# Shaping an antibody interface against a LysR family protein

The target was a regulatory helix-turn-helix LysR family protein from Actinomycetes.

Target sequence: MTRPSIEQLRIFLAVYRLGSINKAALEIGLSQPTVTAQLRSLEKALGHQLFLRGPRGVRPTAAAEKLADGAGPLVAELEEFLRTAAVEYAG

Starting antibody Fv, numbered sequentially along each chain: VH: EVKLVESGGDLVKPGGSLKLSCAASGFKVRRYRMSWVRQTPDKRLEWVATIYPFGSATYYPDSVKGRFTISRDNAKNTLYLQMSSLKSEDTAMYYCARVRYGEGQTMNYWGQGTTVTVSS VL: DIELTQSPSSLTVTAGEKVTMSCKSSQSLLDDASDNNYLTWYQQKPGQPPKLLIYWADFRYSGVPDRFTGSGSGRDFTLTISSVQAEDLAVYYCQNGYVESPTFGAGTKLELK

Modelled complex:
């Protein structure tokens, strides 16, 4: 069973935050089919569906709400750490 | 399980000071946007303060700016609201809230509140 | 500051009835970049803190029953309860989340006959 990747989490969080696969793909710089495939791979790795089709695109499931609630701050903290490290070593 | 427990509410005189605490469990306060929201006796809700994760930027409405300070102690996993120069209009139930991950200022977890009464 | 006007201030209905309440904003809450309306609905039952029902105007939060529906865009928003249950006795608040300084409506109190 493949493990979730941080890149898949970033893709998931963008879709979750924007409520739209199309807008997430634009923000990340990936095609819509690529975003969809990465979401499906993440869903398979976690064993839970994360999005359902809704009136304005995708709606998060209970699993997606839980995943975003936990993973969102962790990914943001990792990104903050990396940003800080880049400044610290900037010569 | 996410849980927020406020404490420190009391009866104080106008001009007085008070420090509220919000003990958090089930998550690390350093990682989340956290807010204080108060409910006045007429049941109106008013946002009072927000602290952001990491750089700890803070924001306040004009009604409390300069008098209230939001802060946190990451080692104790506790959020604080330091209040000074208290006025009668500061009388309220004070709630600690965690802001939902995502855009907007939506609070998805709330504590039970602690009551502050400012009266001579 | 963005003002939110809720109407009516109170409603008295019979269980099973459909209820609609309004929240009107002094400024648009639609974010052009995301196409989301940053309007939140909370439910506050007697003696309890507020509880999240709806975010981004029409996204039902996890665990909220299907009978609750948010709608509207821009400046005009509606919360609908399709078949009111006894446990829905509460005050319902809308909140602006579009700017740094969130503001709340005055609430709509729902009572049952």
């Amino acid at each position: 069973m493949t493990r979730p990747s941080i890149e898949q989490l970033r893709i998931f969080l963008a879709v979750y935050r924007l409520g739209s696969i199309n807008k997430a793909a634009l923000e990340i710089g990936l095609s819509q089919p690529t975003v969809t495939a990465q979401l499906r791979s993440l869903e398979k790795a976690l064993g839970h569906q994360l999005f359902l089709r809704g009136p304005r695109g995708v709606r998060p499931t209970a699993a997606a709400e839980k995943l975003a609630d936990g993973a969102g701050p962790l990914v943001a903290e990792l990104e903050e750490f990396l940003r800080t490290a880049a400044v610290e070593y900037a010569g | 399980e996410v849980k927020l427990v406020e404490s420190g509410g009391d009866l104080v005189k106008p001009g007085g000071s008070l420090k509220l605490s919000c003990a958090a469990s089930g998550f690390k306060v350093r990682r989340y946007r956290m807010s204080w929201v108060r409910q006045t006796p007429d049941k109106r809700l008013e946002w009072v303060a927000t602290i952001y994760p990491f750089g700890s930027a803070t924001y306040y409405p004009d009604s409390v700016k300069g008098r209230f300070t939001i802060s946190r102690d990451n080692a104790k996993n506790t959020l604080y609201l330091q209040m000074s120069s208290l006025k009668s209009e500061d009388t309220a139930m004070y709630y600690c809230a965690r802001v939902r991950y995502g855009e907007g200022q939506t609070m998805n977890y709330w504590g039970q509140g602690t009551t502050v009464t400012v009266s001579s | 500051d963005i003002e939110l006007t809720q109407s009516p201030s109170s409603l008295t209905v019979t269980a099973g009835e459909k209820v609609t309440m309004s929240c009107k904003s002094s400024q648009s809450l639609l974010d052009d970049a995301s196409d989301n309306n940053y309007l939140t609905w909370y439910q506050q039952k007697p003696g309890q803190p507020p509880k999240l029902l709806i975010y981004w105007a029409d996204f039902r939060y996890s665990g909220v029953p299907d009978r609750f529906t948010g709608s509207g865009s821009g400046r005009d928003f509606t919360l609908t309860i399709s078949s009111v249950q006894a446990e829905d006795l509460a005050v319902y608040y809308c909140q602006n989340g579009y700017v740094e300084s969130p503001t709340f409506g005055a609430g709509t109190k729902l009572e049952l006959k």

The structures were computed, and every effect on binding reflects a prediction model's assessment of the interface rather than a measurement.

## Heavy CDR3 and the target helix around Y16

Step 1 made the changes heavy G102I and E103P, and predicted binding was far weaker. Heavy G102 had only grazed target R17, while heavy E103 had rested against that arginine and formed a salt bridge with it. The variant could not be placed reliably on the target, so the effects of a bulkier side chain, a stiffer loop and a lost charge could not be separated.

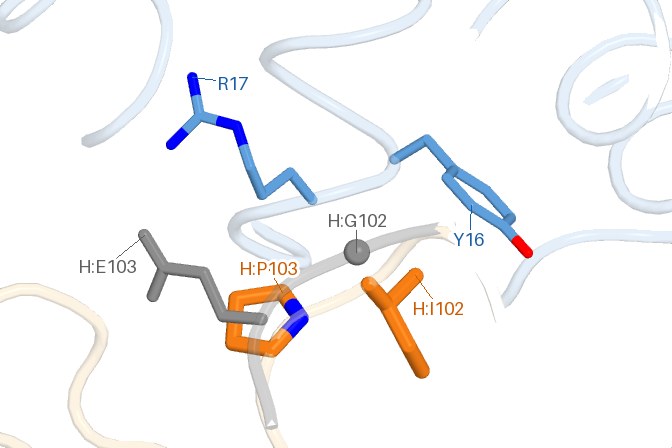
Heavy G102I and E103P beside target Y16 and R17, with old side chains in gray, new ones in orange and target residues in blue. Each close-up shows one of several predicted models, with close polar atoms joined by dashes; the text goes by what most predictions agree on, which may be fewer bonds.

Step 2 paired heavy F54R with heavy E103Q and ranked about level with the starting design, which remained the baseline. The arginine kept the phenylalanine's contacts with target E77 and E80, though not A76. The glutamine still lay against target R17 without the salt bridge, suggesting that this charge pair was dispensable.

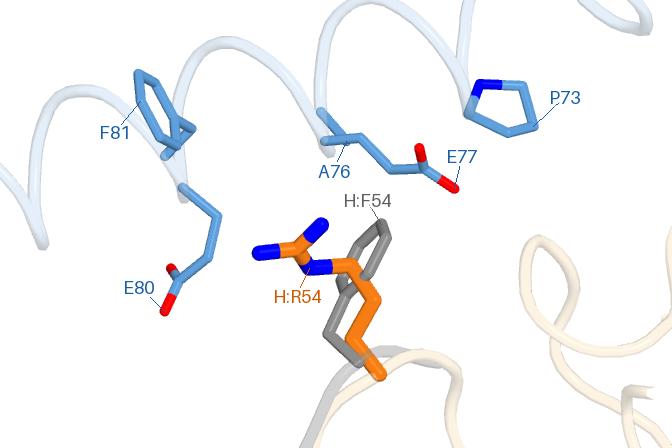
Heavy F54R near target A76, E77 and E80.

Step 3 combined heavy Y101W and E103P, ranked higher and became the baseline. Like the tyrosine, the tryptophan covered target L13, Y16 and G72, but it touched P73 in place of A68. The proline sat against target R17, and light W56 shifted from target R17 to Y16. A broad ring may suit the surface left open by a helical glycine, and proline may have steadied the loop, but neither change was tested alone. The tolerance for proline here pointed to G102I as the likelier problem in step 1.

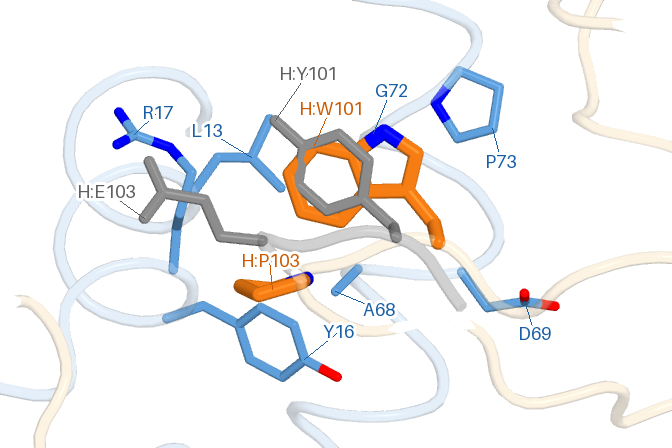
Heavy Y101W and E103P among target L13, Y16, R17, G72 and P73.

Step 4 introduced heavy W101S and light Y61L, which were expected to reduce affinity sharply. No trustworthy complex emerged. Serine is too small to span the patch from target L13 to P73 as tryptophan had, a plausible cause, although the light Y61 ring that had leaned on target E65 was also gone.

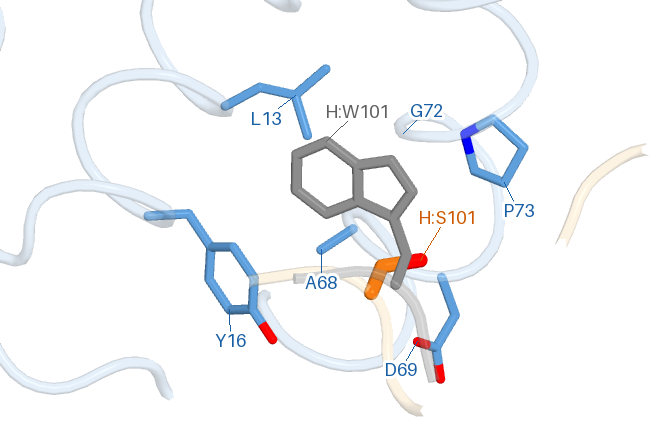
Heavy W101S with target L13, Y16, G72 and P73.

In step 5, heavy R100V and P103W ranked far below the baseline. Heavy R100 had hydrogen-bonded to target Y16, which a valine side chain cannot do, and tryptophan needs much more room than the proline beside target R17. Either could have mattered, but the variant's placement was too uncertain to tell.

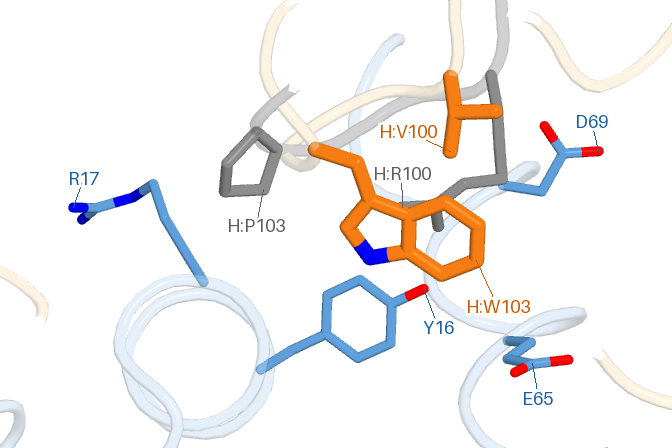
Heavy R100V and P103W near target Y16, R17, E65 and D69.

## The light loops and heavy CDR1

Step 6 tried heavy P103A with light F59L, and predicted binding was essentially unchanged. The alanine gave up the proline's contact with target R17, while the leucine lay on target R59 and P60 just as phenylalanine had. That surface seemed to accept a hydrophobic side chain without a ring. Neither change was carried forward.

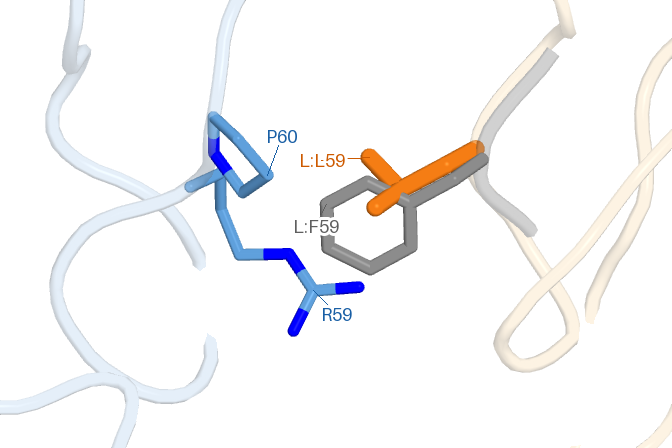
Light F59L beside target R59 and P60.

Step 7 brought together heavy R31N, light D35E and light D58N, and the design ranked far lower. The original residues had formed salt bridges with target E77, K23 and R59, respectively. Two changes removed a charge and the other lengthened an acidic side chain. Poorer charge pairing was a reasonable guess, with no dependable structure to confirm it.

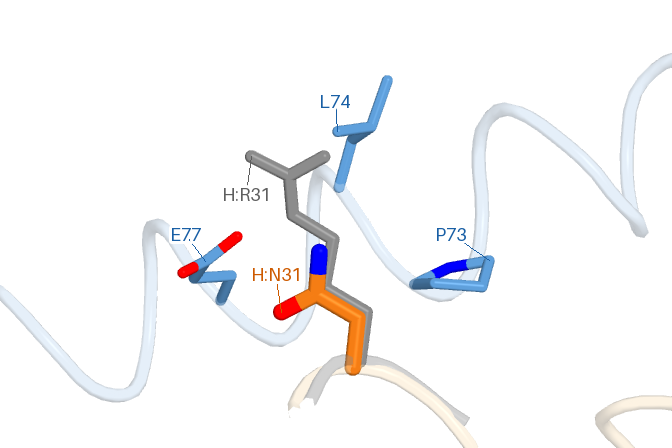
Heavy R31N, overlaid on the earlier design's pose, near target P73, L74 and E77.

Step 8 made light L30A, D35N and Y55R, which ranked about the same and left the baseline in place. Light Y55 had rested on target E65, and the arginine formed a salt bridge there plus a hydrogen bond to target Y16. Light N35 lacked the aspartate's salt bridge to target K23, and light position 30 made no lasting contact either way. The gains and losses may have cancelled.

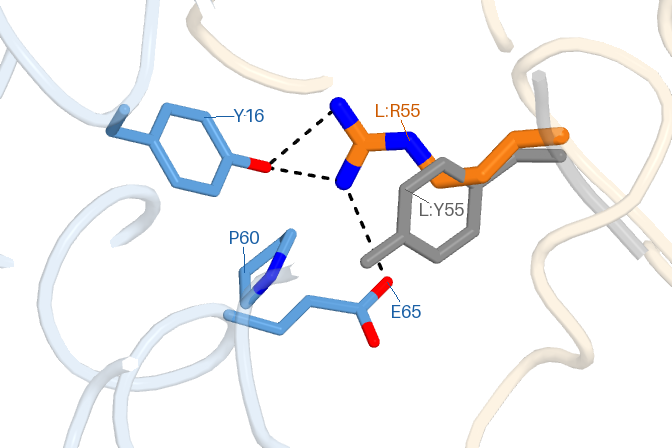
Light Y55R with target Y16, P60 and E65.

With heavy R31Q, light L30T and light D32L in step 9, predicted binding was weaker. Heavy R31 had lain along target L74 and E77 and paired with the glutamate's charge, whereas glutamine offered only a hydrogen bond to E77. The two light positions had little contact to lose, making the arginine the likeliest cause, though it was not isolated.

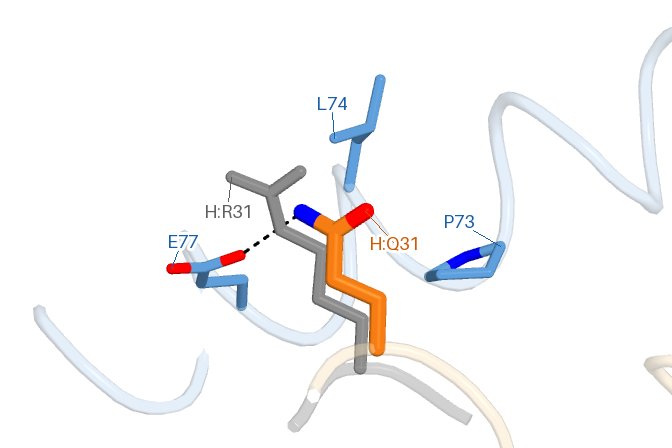
Heavy R31Q beside target P73, L74 and E77.

Step 10 introduced light A33G and N36R, and predicted binding was much stronger, making this the new baseline. Light N36 had made no consistent contact in the previous baseline, but arginine reached the backbone of target Y16 and R17 and hydrogen-bonded to both. These residues lie near the end of a helix, where exposed carbonyls suit a positively charged donor. Light G33 kept the alanine's backbone hydrogen bond to target K23, while light D35 lost its salt bridge to that lysine. The contacts suggested a leading role for the arginine, though glycine may have helped the loop adjust.

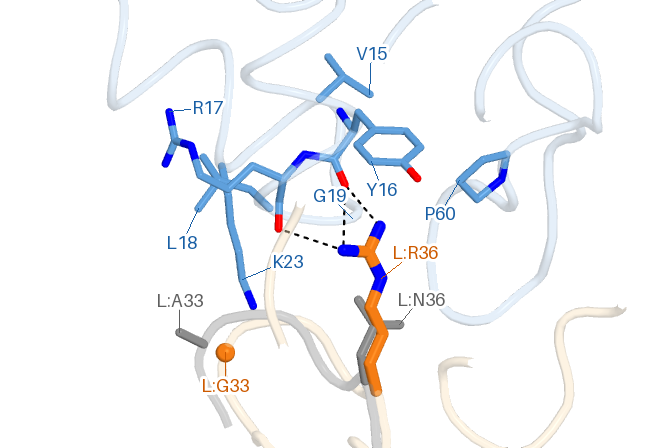
Light N36R and A33G near target Y16, R17, L18 and K23.

Step 11 added heavy Y32F, light S34T and light D35N, a set expected to enhance affinity and carried into the baseline. Heavy F32 stayed on target P73 but lacked the tyrosine's hydrogen bond to the target D69 backbone. Light T34, with its extra methyl group, settled against target L18, which serine had only brushed. Light N35 traded a salt bridge with target R56 for close contact and a hydrogen bond to its backbone. A snugger fit may have outweighed the lost polar contacts.

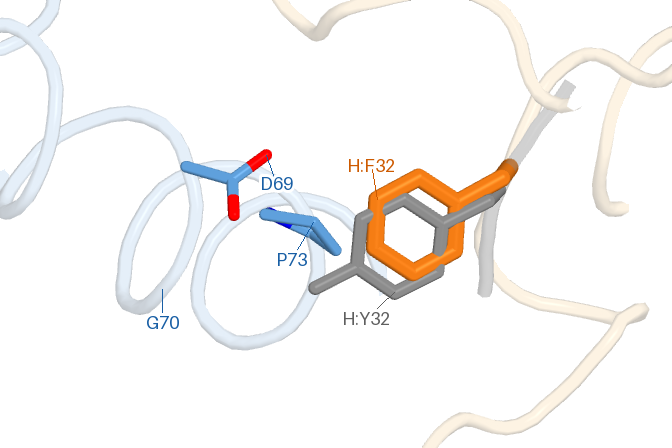
Heavy Y32F with target D69, G70 and P73.

## Heavy CDR2 and the tip of CDR3

Step 12 tested heavy F54L and G102K, which ranked far lower. Heavy F54 had spanned target A76, E77 and E80, and heavy G102 had sat at the edge of target Y16. As with the earlier replacement of this glycine, no convincing binding mode was found. The loop may need glycine's small size or unusual backbone angles, although the lost ring could have contributed.

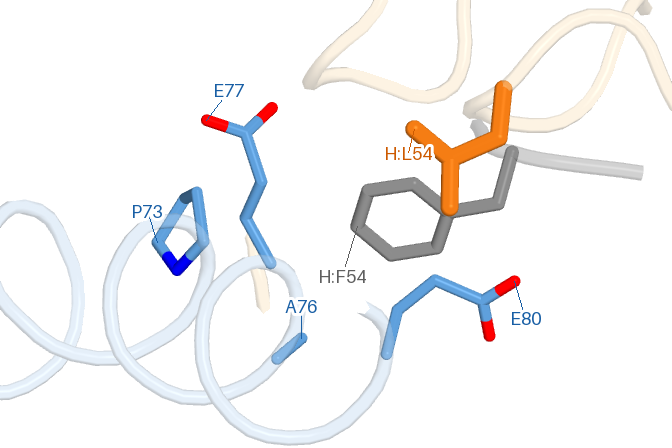
Heavy F54L near target A76, E77 and E80.

In step 13, heavy W101Y, light T34S and light F59L left predicted binding about the same and were not kept. Tyrosine covered the same target residues as tryptophan now did: L13, Y16, A68, G72 and P73. Serine eased away from target L18, and leucine again preserved the contacts with target R59 and P60. Either aromatic residue therefore seemed adequate at heavy position 101.

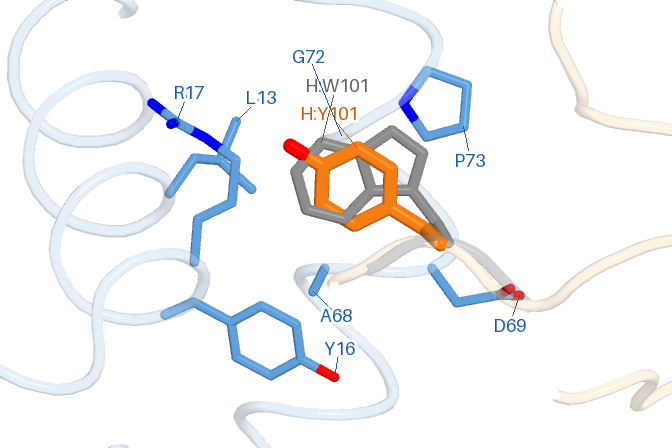
Heavy W101Y among target L13, Y16, A68, G72 and P73.

## Light CDR1 and CDR2, with heavy position 54

Step 14 made light G33D and R36L, changes expected to reduce affinity greatly. Leucine, whose side chain cannot donate hydrogen bonds, lost the arginine's hold on the backbone of target Y16 and R17 and scarcely reached R17. The aspartate also lost the backbone hydrogen bond that glycine had made to target K23, so both changes probably loosened the loop's attachment.

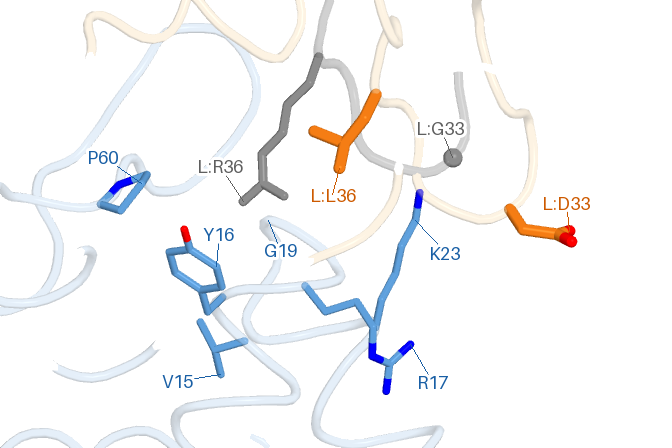
Light R36L and G33D near target Y16, R17 and K23.

Step 15 paired light R36T with light F59W, and predicted binding was far weaker. The tryptophan extended the phenylalanine's footprint from target R59 and P60 to G19 and V58, but threonine made no stable contact where arginine had bonded to target Y16 and R17. The extra hydrophobic contact apparently could not replace those bonds. Together with step 14, this strengthened the case for light R36.

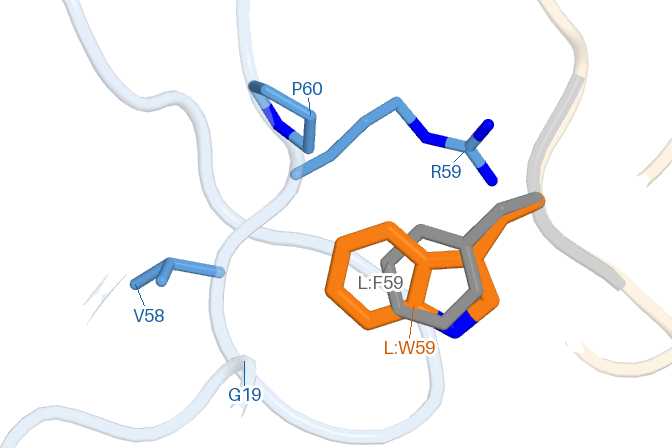
Light F59W beside target G19, V58, R59 and P60, with the old binder overlaid on the new pose.

Step 16 combined heavy F54L, light N35Y and light R60F, and ranked lower. Leucine retained only target E80 from the phenylalanine's contacts, tyrosine lost the asparagine's hydrogen bond to the target R56 backbone, and light position 60 lost a marginal contact with target E65. Several losses may have added up. Because a complex was still modelled with F54L present, G102K looked the more disruptive change in step 12.

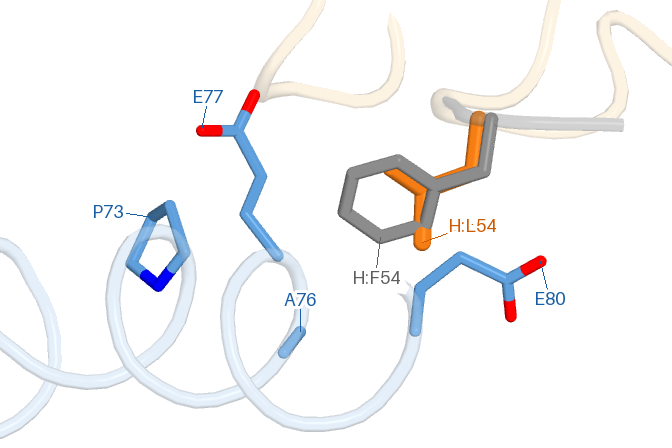
Heavy F54L alongside target P73, A76, E77 and E80.

Step 17 introduced light G33F and Y61S, and predicted binding was weaker. The phenylalanine kept the backbone hydrogen bond to target K23 and added contact with target L18 and K23. Serine, however, hardly reached target E65, where the tyrosine ring had rested. That loss offered the simpler explanation, though replacing glycine could also have strained the loop.

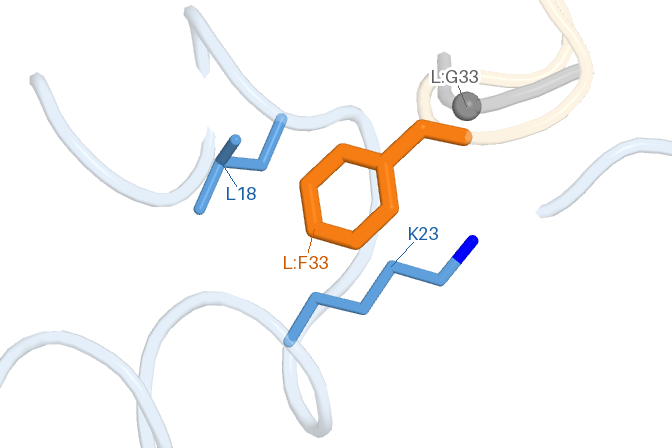
Light G33F next to target L18 and K23.

## The interface as a whole

The best design was the baseline set in step 11, which ranked far above the start and had a confidently predicted interface. It carried heavy Y32F, Y101W and E103P, together with light A33G, S34T, D35N and N36R.

Final sequence: VH: EVKLVESGGDLVKPGGSLKLSCAASGFKVRRFRMSWVRQTPDKRLEWVATIYPFGSATYYPDSVKGRFTISRDNAKNTLYLQMSSLKSEDTAMYYCARVRWGPGQTMNYWGQGTTVTVSS VL: DIELTQSPSSLTVTAGEKVTMSCKSSQSLLDDGTNRNYLTWYQQKPGQPPKLLIYWADFRYSGVPDRFTGSGSGRDFTLTISSVQAEDLAVYYCQNGYVESPTFGAGTKLELK

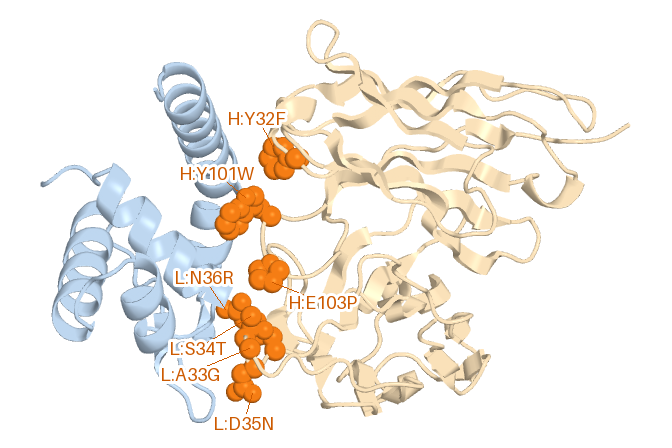
The final complex, with the target in pale blue, the binder in pale orange and side chains that differ from the start as orange spheres.

Since the changes always came in groups, the preferences at single positions remained inferences. The predictions favored a large aromatic residue, tryptophan or tyrosine, at heavy 101 to cover the target patch of L13, Y16, G72 and P73, followed by glycine at heavy 102. They also favored arginine at light 36, long enough to donate hydrogen bonds to the backbone of target Y16 and R17.

Around that center, the preferred designs matched charges: heavy R30 and R31 with target E77, heavy R98 with target D69, and light D58 with target R59. They kept rings at heavy 54, over target A76, E77 and E80, and at light 61, against target E65. There was more freedom at light 59, which accepted phenylalanine or leucine, and at heavy 103, which tolerated glutamate, glutamine, alanine or proline.

The predictions argued against putting a bulky side chain at heavy 102, shrinking heavy 101 to serine, neutralizing heavy R31, removing the ring at light 61, or replacing light R36 with a shorter, uncharged residue.